Researcher: This site on a nuclear transport factor 2 family protein from Thermoleophilia mixes hydrophobic side chains with acidic and basic ones. How does a binder cover the greasy parts while accommodating the charges?

The target sequence is: MGAHLDHIRSYYEALNTGDADLVASHFTDDATHFYTRLGPHRGREIADNAKWGVEVADGQWWMEHGIESGDEAVIEWTMTWRDPKSGEKRLNRGTEWFRLDADGKITEIRAYHHGDPKNPQGDLIGFDHEDRGYTMMKDWKPPR

The starting 92-residue minibinder is: LIWIDKMRKNMKGLTLNEQISFIRFFLEMSEIVLYEIADDGDMEAKKEIDDFADEMKEKFLKRASEEDRKELEKAFKEMEKEYEELVDEILG

Backbone model:
Amino acid sequence: MGAHLDHIRSYYEALNTGDADLVASHFTDDATHFYTRLGPHRGREIADNAKWGVEVADGQWWMEHGIESGDEAVIEWTMTWRDPKSGEKRLNRGTEWFRLDADGKITEIRAYHHGDPKNPQGDLIGFDHEDRGYTMMKDWKPPR
Amino acid sequence: LIWIDKMRKNMKGLTLNEQISFIRFFLEMSEIVLYEIADDGDMEAKKEIDDFADEMKEKFLKRASEEDRKELEKAFKEMEKEYEELVDEILG
């Protein structure tokens, strides 16, 4: 695993703590996080928004696989959280593309989420996630 | 909704930016993310989230210094306008 992927793994670990200062230490002050749904979020907003995802919904991110080349990296992620209405456990899959600067700080994140309500998890059709070693709902032990 | 009671307990000591991001989070959850994640068309859940966000906006504004109140009012107005435009673009 290269230095960029090590840093990105640290970023995901920080997200899971809900510590916005720790999260913010991984990216530049003008970093931008682009979404397919809402946003973008910039700088400190990235960390503050992630904090609320953890505090409101017990959000947790899993970095499944990644590759890096030059100043870019891409990862596959799984996210688990609780539905704020029902408390029911939920799971999503997606990818994020990262750009990093010469000091190794994240400058850009492009998040791709599946938006089909008929496939809310975003599972790949015909792909055996469990057999391939991806995180499954049963692997999540929520803190509360 | 069980998380609303939880969030009321955690609202002390927020910075100005944390107050702004809190409202943004619930606005986004109420309008787009909740429709995609929780249940399409569950207007009771949406109303409860909207009412809570309004409650918290009022609390933040009431507690704020005059200077902070101006910043909060500006931020809330700007994000609501931006969000309304985004929702119109998505929903048509």
């Amino acid at each position: 695993m290269g230095a960029h992927l090590d840093h990105i793994r640290s970023y995901y670990e920080a997200l899971n703590t809900g510590d916005a200062d720790l999260v913010a230490s991984h990216f530049t002050d003008d970093a931008t996080h682009f979404y397919t749904r809402l946003g973008p979020h910039r700088g400190r907003e990235i960390a503050d928004n992630a904090k609320w995802g953890v505090e409101v919904a017990d959000g947790q991110w899993w970095m499944e696989h990644g590759i890096e080349s030059g100043d870019e990296a891409v990862i596959e992620w799984t996210m688990t959280w609780r539905d704020p209405k029902s408390g029911e456990k939920r799971l999503n899959r997606g990818t994020e593309w990262f750009r990093l600067d010469a000091d190794g700080k994240i400058t850009e994140i492009r998040a791709y989420h599946h938006g089909d309500p008929k496939n809310p998890q975003g599972d790949l059709i015909g792909f055996d996630h469990e057999d391939r070693g991806y995180t499954m709902m049963k692997d999540w032990k929520p803190p509360r | 909704l069980i998380w609303i009671d939880k969030m009321r307990k955690n609202m002390k000591g927020l910075t100005l930016n944390e107050q702004i991001s809190f409202i943004r989070f619930f606005l986004e959850m109420s309008e787009i993310v909740l429709y995609e994640i929780a249940d399409d068309g569950d207007m009771e859940a949406k109303k409860e989230i909207d009412d809570f966000a309004d409650e918290m906006k009022e609390k933040f504004l009431k507690r704020a210094s005059e200077e902070d109140r101006k910043e909060l009012e500006k931020a809330f107005k700007e994000m609501e306008k931006e969000y309304e435009e985004l929702v119109d673009e998505i929903l048509g």

Modeller: Every structure and binding outcome here is a computed prediction, not a measurement. Initially, binder helices 1 and 2 cover the target's helical W52 and V56 and reach its loops at L38 and P84. Each step is compared with the reference, the best design so far, and mutations carry forward only when they make a new reference.

Researcher: What does I2V do in helix 1?

Modeller: Binder I2 grazes target P84 and G87. The ranking is essentially unchanged. Valine brushes target P84 and R144, so the missing methyl group probably contributes little.

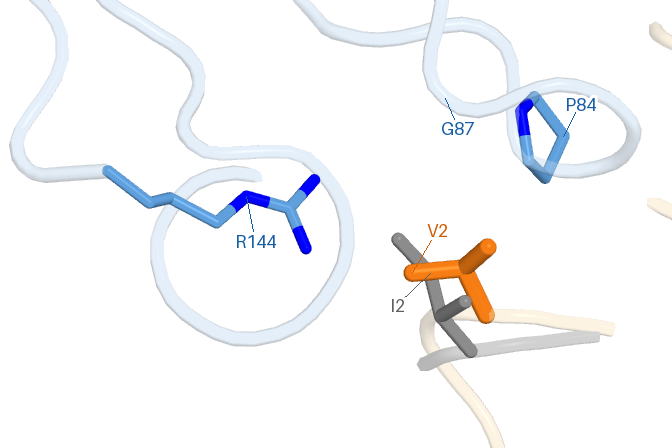
I2V near target P84, G87 and R144, with the old side chain gray, the new one orange and target residues blue. The close-ups each come from a single predicted structure, whose polar contacts are dashed; a bond that most other predictions lack is treated as absent in the text.

Researcher: And F26I with E36T, in helix 2?

Modeller: F26 rests against target V56, and E36 forms a salt bridge with target R37. The pair ranks about the same. Both contacts vanish while helix 1 gains packing on target R82 and V56, perhaps compensating.

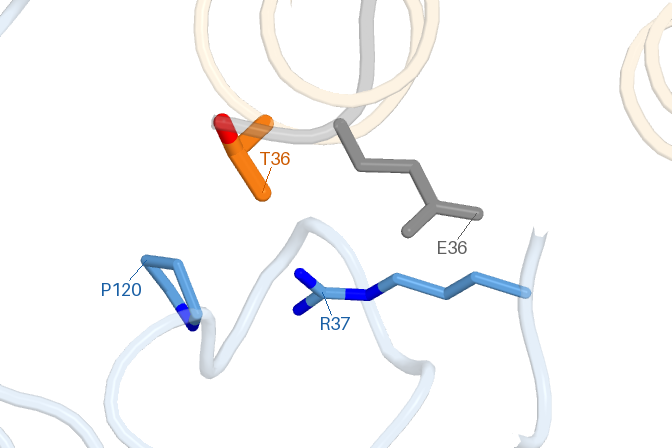
E36T with target R37 and P120.

Researcher: What about I2E with R24Y?

Modeller: I2 skims the target's P84 loop, and R24 in helix 2 skims target H41 and E45. This ranks far worse. No reliable pose emerges, and such light original contacts do not explain why.

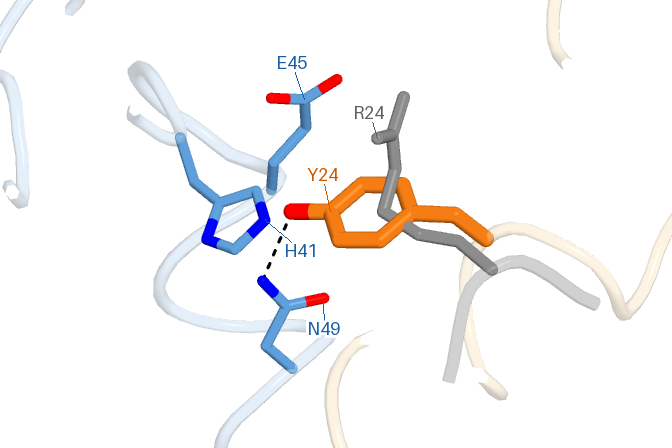
R24Y with target H41, E45 and N49.

Researcher: How do K6Y and E28Q fare?

Modeller: K6, in helix 1, pairs with target D58 and hydrogen-bonds to the E55 backbone. E28, in helix 2, touches target L38 and hydrogen-bonds to H41. The step is predicted to diminish binding. Of those contacts only the H41 bond survives, so either mutation could be responsible.

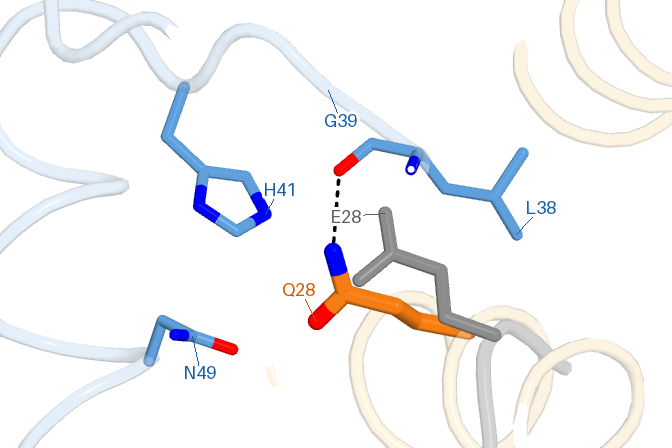
E28Q with target L38, G39, H41 and N49.

Researcher: Suppose the mutation is F25V.

Modeller: F25, in helix 2, lies across target W52, G53 and V56. Valine ranks far worse, leaving the pose uncertain. It is probably too short to fill the space over the glycine as a ring can.

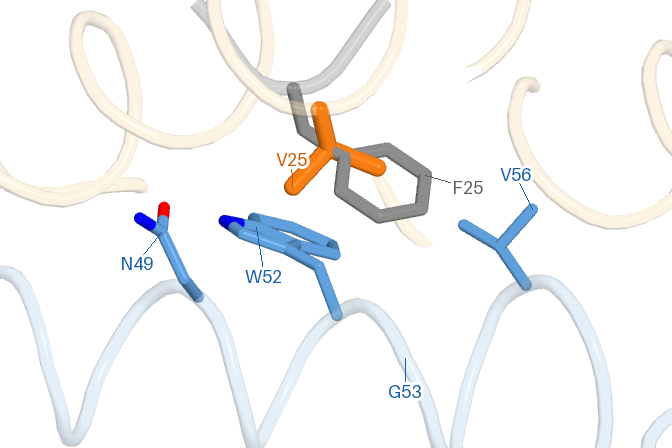
F25V with target W52, G53 and V56.

Researcher: And L1M with A38Y?

Modeller: The binder's terminal L1 leans on target K85, while its A38 in helix 2 has no lasting contact. The pair is predicted to diminish binding sharply. Without a dependable pose, the cause stays unclear.

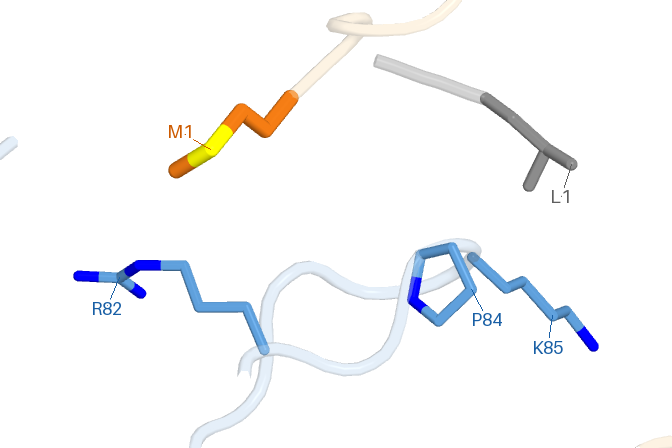
L1M laid onto the earlier design's pose, with target R82, P84 and K85.

Researcher: What happens with E18L?

Modeller: E18, in helix 2, forms a salt bridge with target K51. Leucine ranks far worse, and the binder cannot be placed confidently. Losing the charge pair is the likely cost.

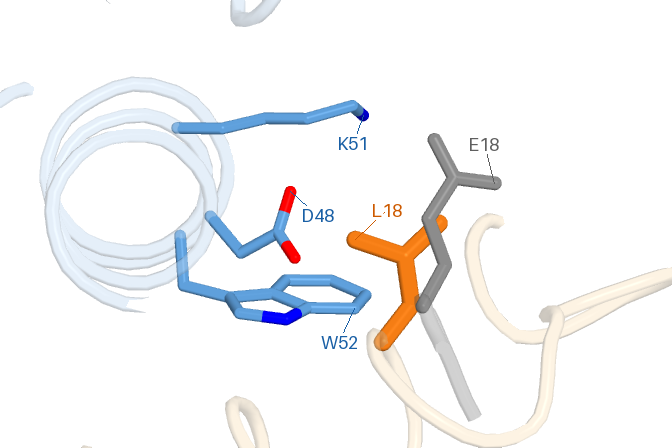
E18L with target D48, K51 and W52.

Researcher: What about F22M with R63N?

Modeller: F22, in helix 2, presses against target W52, while R63 in helix 3 makes no steady contact. This is predicted to boost binding greatly and becomes the reference. M22 still meets W52, binder E18 joins it, and binder W3 gains a backbone-to-backbone hydrogen bond with target P84. Flexible methionine may let the helices settle better, though neither mutation is tested alone.

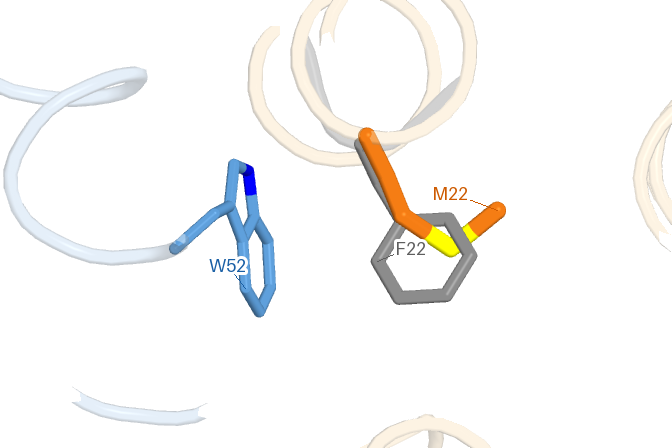
F22M with target W52.

Researcher: How about N10L with E28V?

Modeller: N10, in helix 1, brushes target E55, and E28 engages target L38 and H41. The result ranks far worse, with no trustworthy pose. Valine cannot supply the side-chain hydrogen bond to H41, but N10L may also contribute.

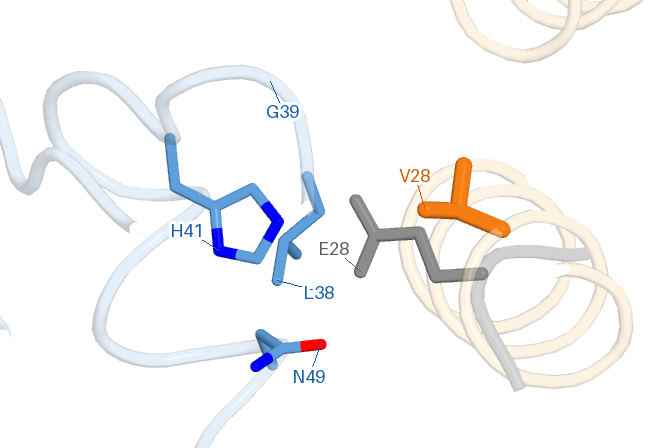
E28V laid onto the earlier design's pose, with target L38 and H41.

Researcher: And E28Q alone?

Modeller: E28 sits against target L38 and H41, hydrogen-bonding to the histidine. Glutamine ranks worse. It keeps those contacts, which suggests that the negative charge itself matters.

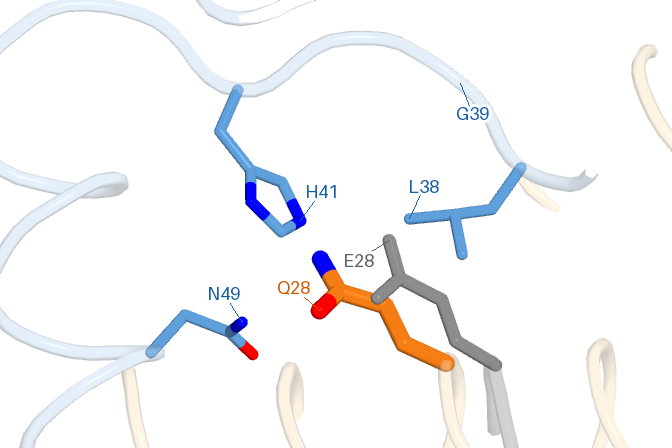
E28Q with target L38, G39, H41 and N49.

Researcher: What does W3F do in helix 1?

Modeller: W3 nestles among target V56, A57, W81, D83 and P84 and hydrogen-bonds to the R82 backbone. The mutation is predicted to diminish binding greatly. Phenylalanine retains only V56 and P84, probably because it is smaller and lacks the indole NH.

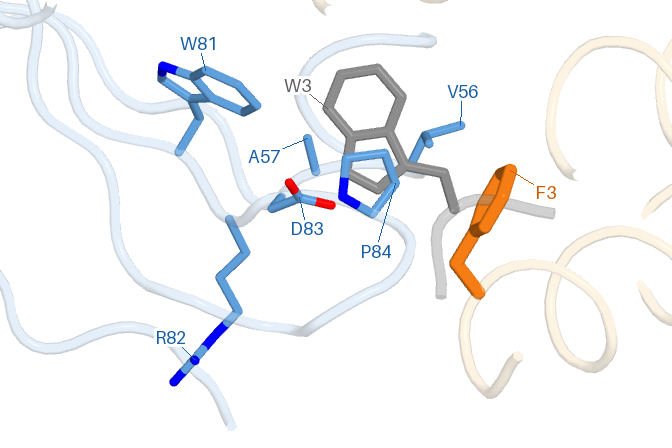
W3F with target V56, W81, R82 and P84.

Researcher: And M7E with R24T?

Modeller: M7, in helix 1, covers target W52 and V56, while R24 hardly reaches target H41 and E45. This ranks far worse. Binder E7 loses W52 and sits near target E55, so repulsion and lost packing are plausible causes, with R24T's share unknown.

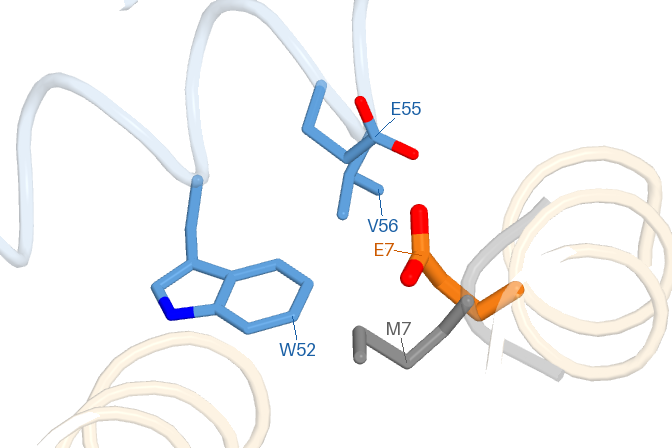
M7E with target W52, E55 and V56.

Researcher: How do L1N and I2V fare?

Modeller: L1 contacts target P84 and K85, while I2 touches target S86 and bonds to the P84 backbone. The pair ranks worse. N1 loses K85, and V2 keeps the backbone bond. Since I2V is neutral in the starting design, L1N is the likelier cause.

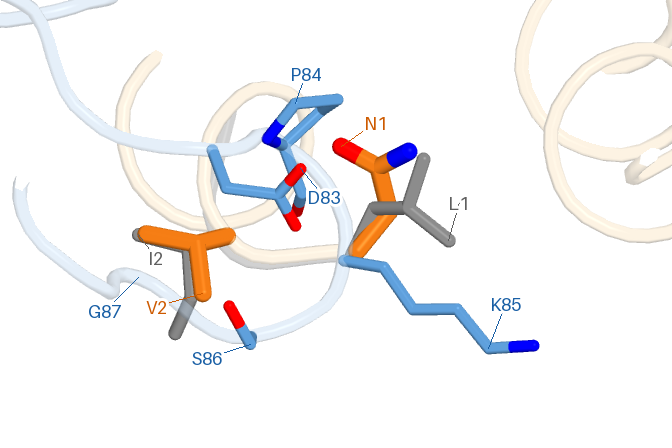
I2V and L1N with target P84, K85, S86 and G87.

Researcher: What about L1S with S21I?

Modeller: L1 lies on target P84 and K85. S21, in helix 2, touches target D48 and hydrogen-bonds to W52. These mutations are predicted to diminish binding severely, and no credible pose results. Isoleucine may crowd a tight polar spot, while serine at position 1 offers less hydrophobic surface.

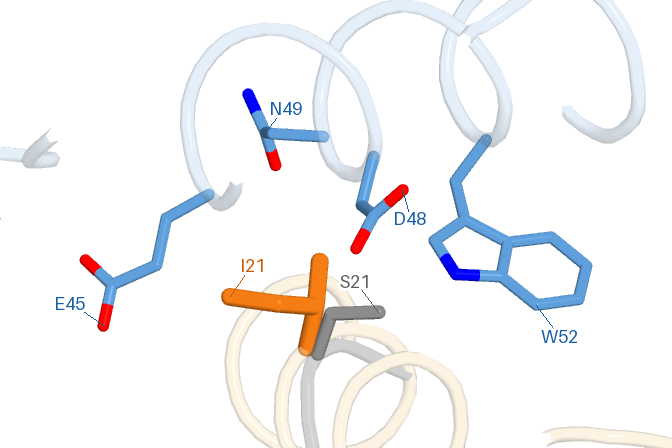
S21I with target D48, N49 and W52.

Researcher: And K6F with M22W?

Modeller: K6 touches target V56 and pairs with D58, and M22 meets target W52. The variant ranks worse. The pose shifts, with F6 against target E55 and V56 and W22 against W52, while binder W3 loses target A57 and W81. Added bulk or the lost salt bridge could explain it.

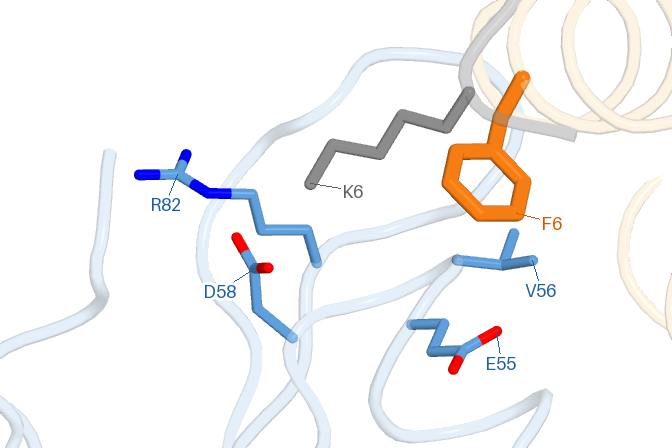
K6F with target E55, V56, D58 and R82.

Researcher: What happens with L14T and L86I?

Modeller: L14, in a binder loop, contacts target W52, and L86 in helix 4 contacts target L38. The pair is predicted to boost binding and becomes the reference. T14 only grazes W52, and I86 keeps L38. The pose shifts, bringing binder N10 onto W52 and drawing binder W3 off target V56. That repositioning may be the benefit, but neither mutation can be credited alone.

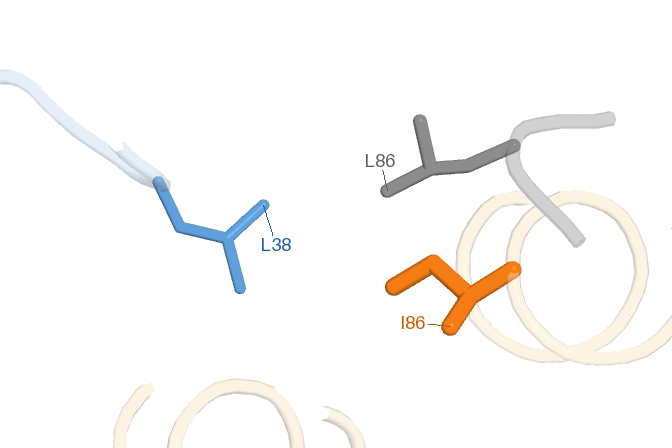
L86I with target L38, the old binder laid onto the new pose.

Researcher: What does W3F do in this reference?

Modeller: Here W3 rests only on target P84. Phenylalanine ranks better and is carried forward. It keeps that packing, and binder I2 and F3 both gain backbone hydrogen bonds with P84, although K6 loses its bridge to target D58. With tryptophan's wider contacts already gone, a smaller ring probably lets the backbones approach.

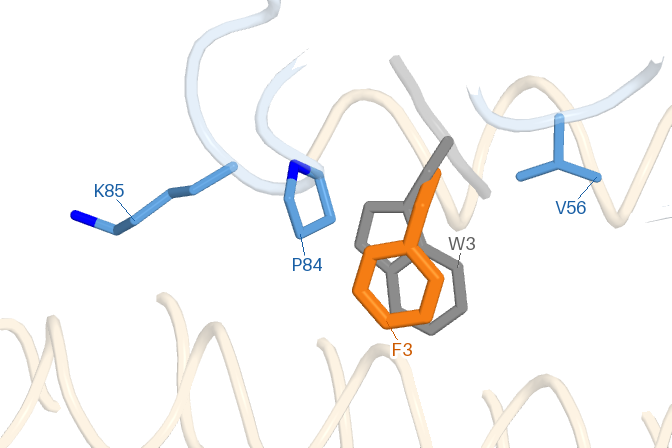
W3F with target V56, P84 and K85.

Researcher: And I2V with E36Q?

Modeller: I2 meets target P84 and S86, while E36 touches target K85 near the like-charged D83. The ranking stays about level, so the reference stands. V2 adds a backbone bond to K85 and Q36 hydrogen-bonds to D83, yet these attractive contacts bring no predicted gain.

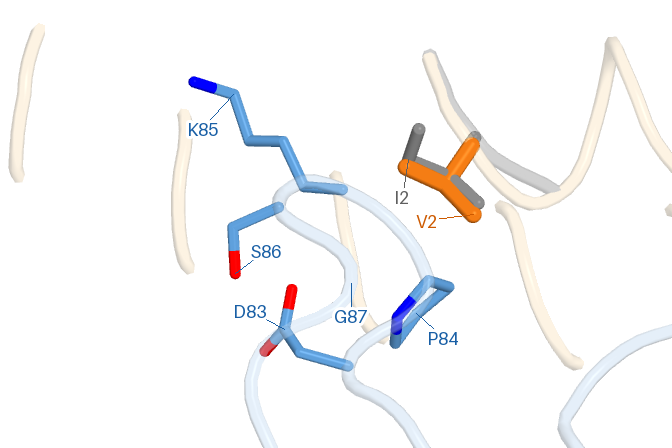
I2V with target P84, K85, S86 and G87.

Researcher: Which design is best overall?

Modeller: The one carrying W3F, L14T, F22M, R63N and L86I, which ranks far better than the start and has a confidently predicted interface.

Its sequence is: LIFIDKMRKNMKGTTLNEQISMIRFFLEMSEIVLYEIADDGDMEAKKEIDDFADEMKEKFLKNASEEDRKELEKAFKEMEKEYEEIVDEILG

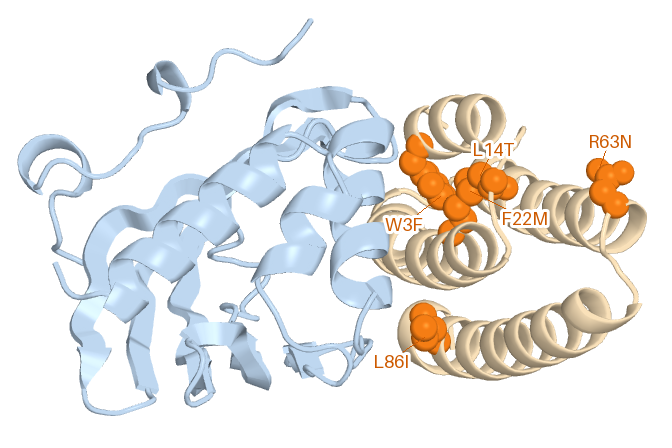
The whole final complex, target pale blue and binder pale orange, with side chains that differ from the start as orange spheres.

Researcher: So what does this target want from a binder?

Modeller: The predictions favor hydrophobic cover over target W52 and V56, with an aromatic ring at binder position 25 and, judging from paired mutations, methionines at 7 and 22. Around that patch they favor glutamate at 18 for target K51, glutamate at 28 for target H41 and, less certainly, a small hydrogen-bonding residue at 21 and lysine at 6.

At the target's P84 loop, they favor backbone pairing, probably leucine at binder position 1, and a ring at 3 sized to the pose: tryptophan when it reaches toward target W81, phenylalanine when it rests on P84 alone. They argue against shrinking binder F25 or neutralizing E18 or E28 and, more tentatively, against an acid at 7 or extra bulk at 21 and 22.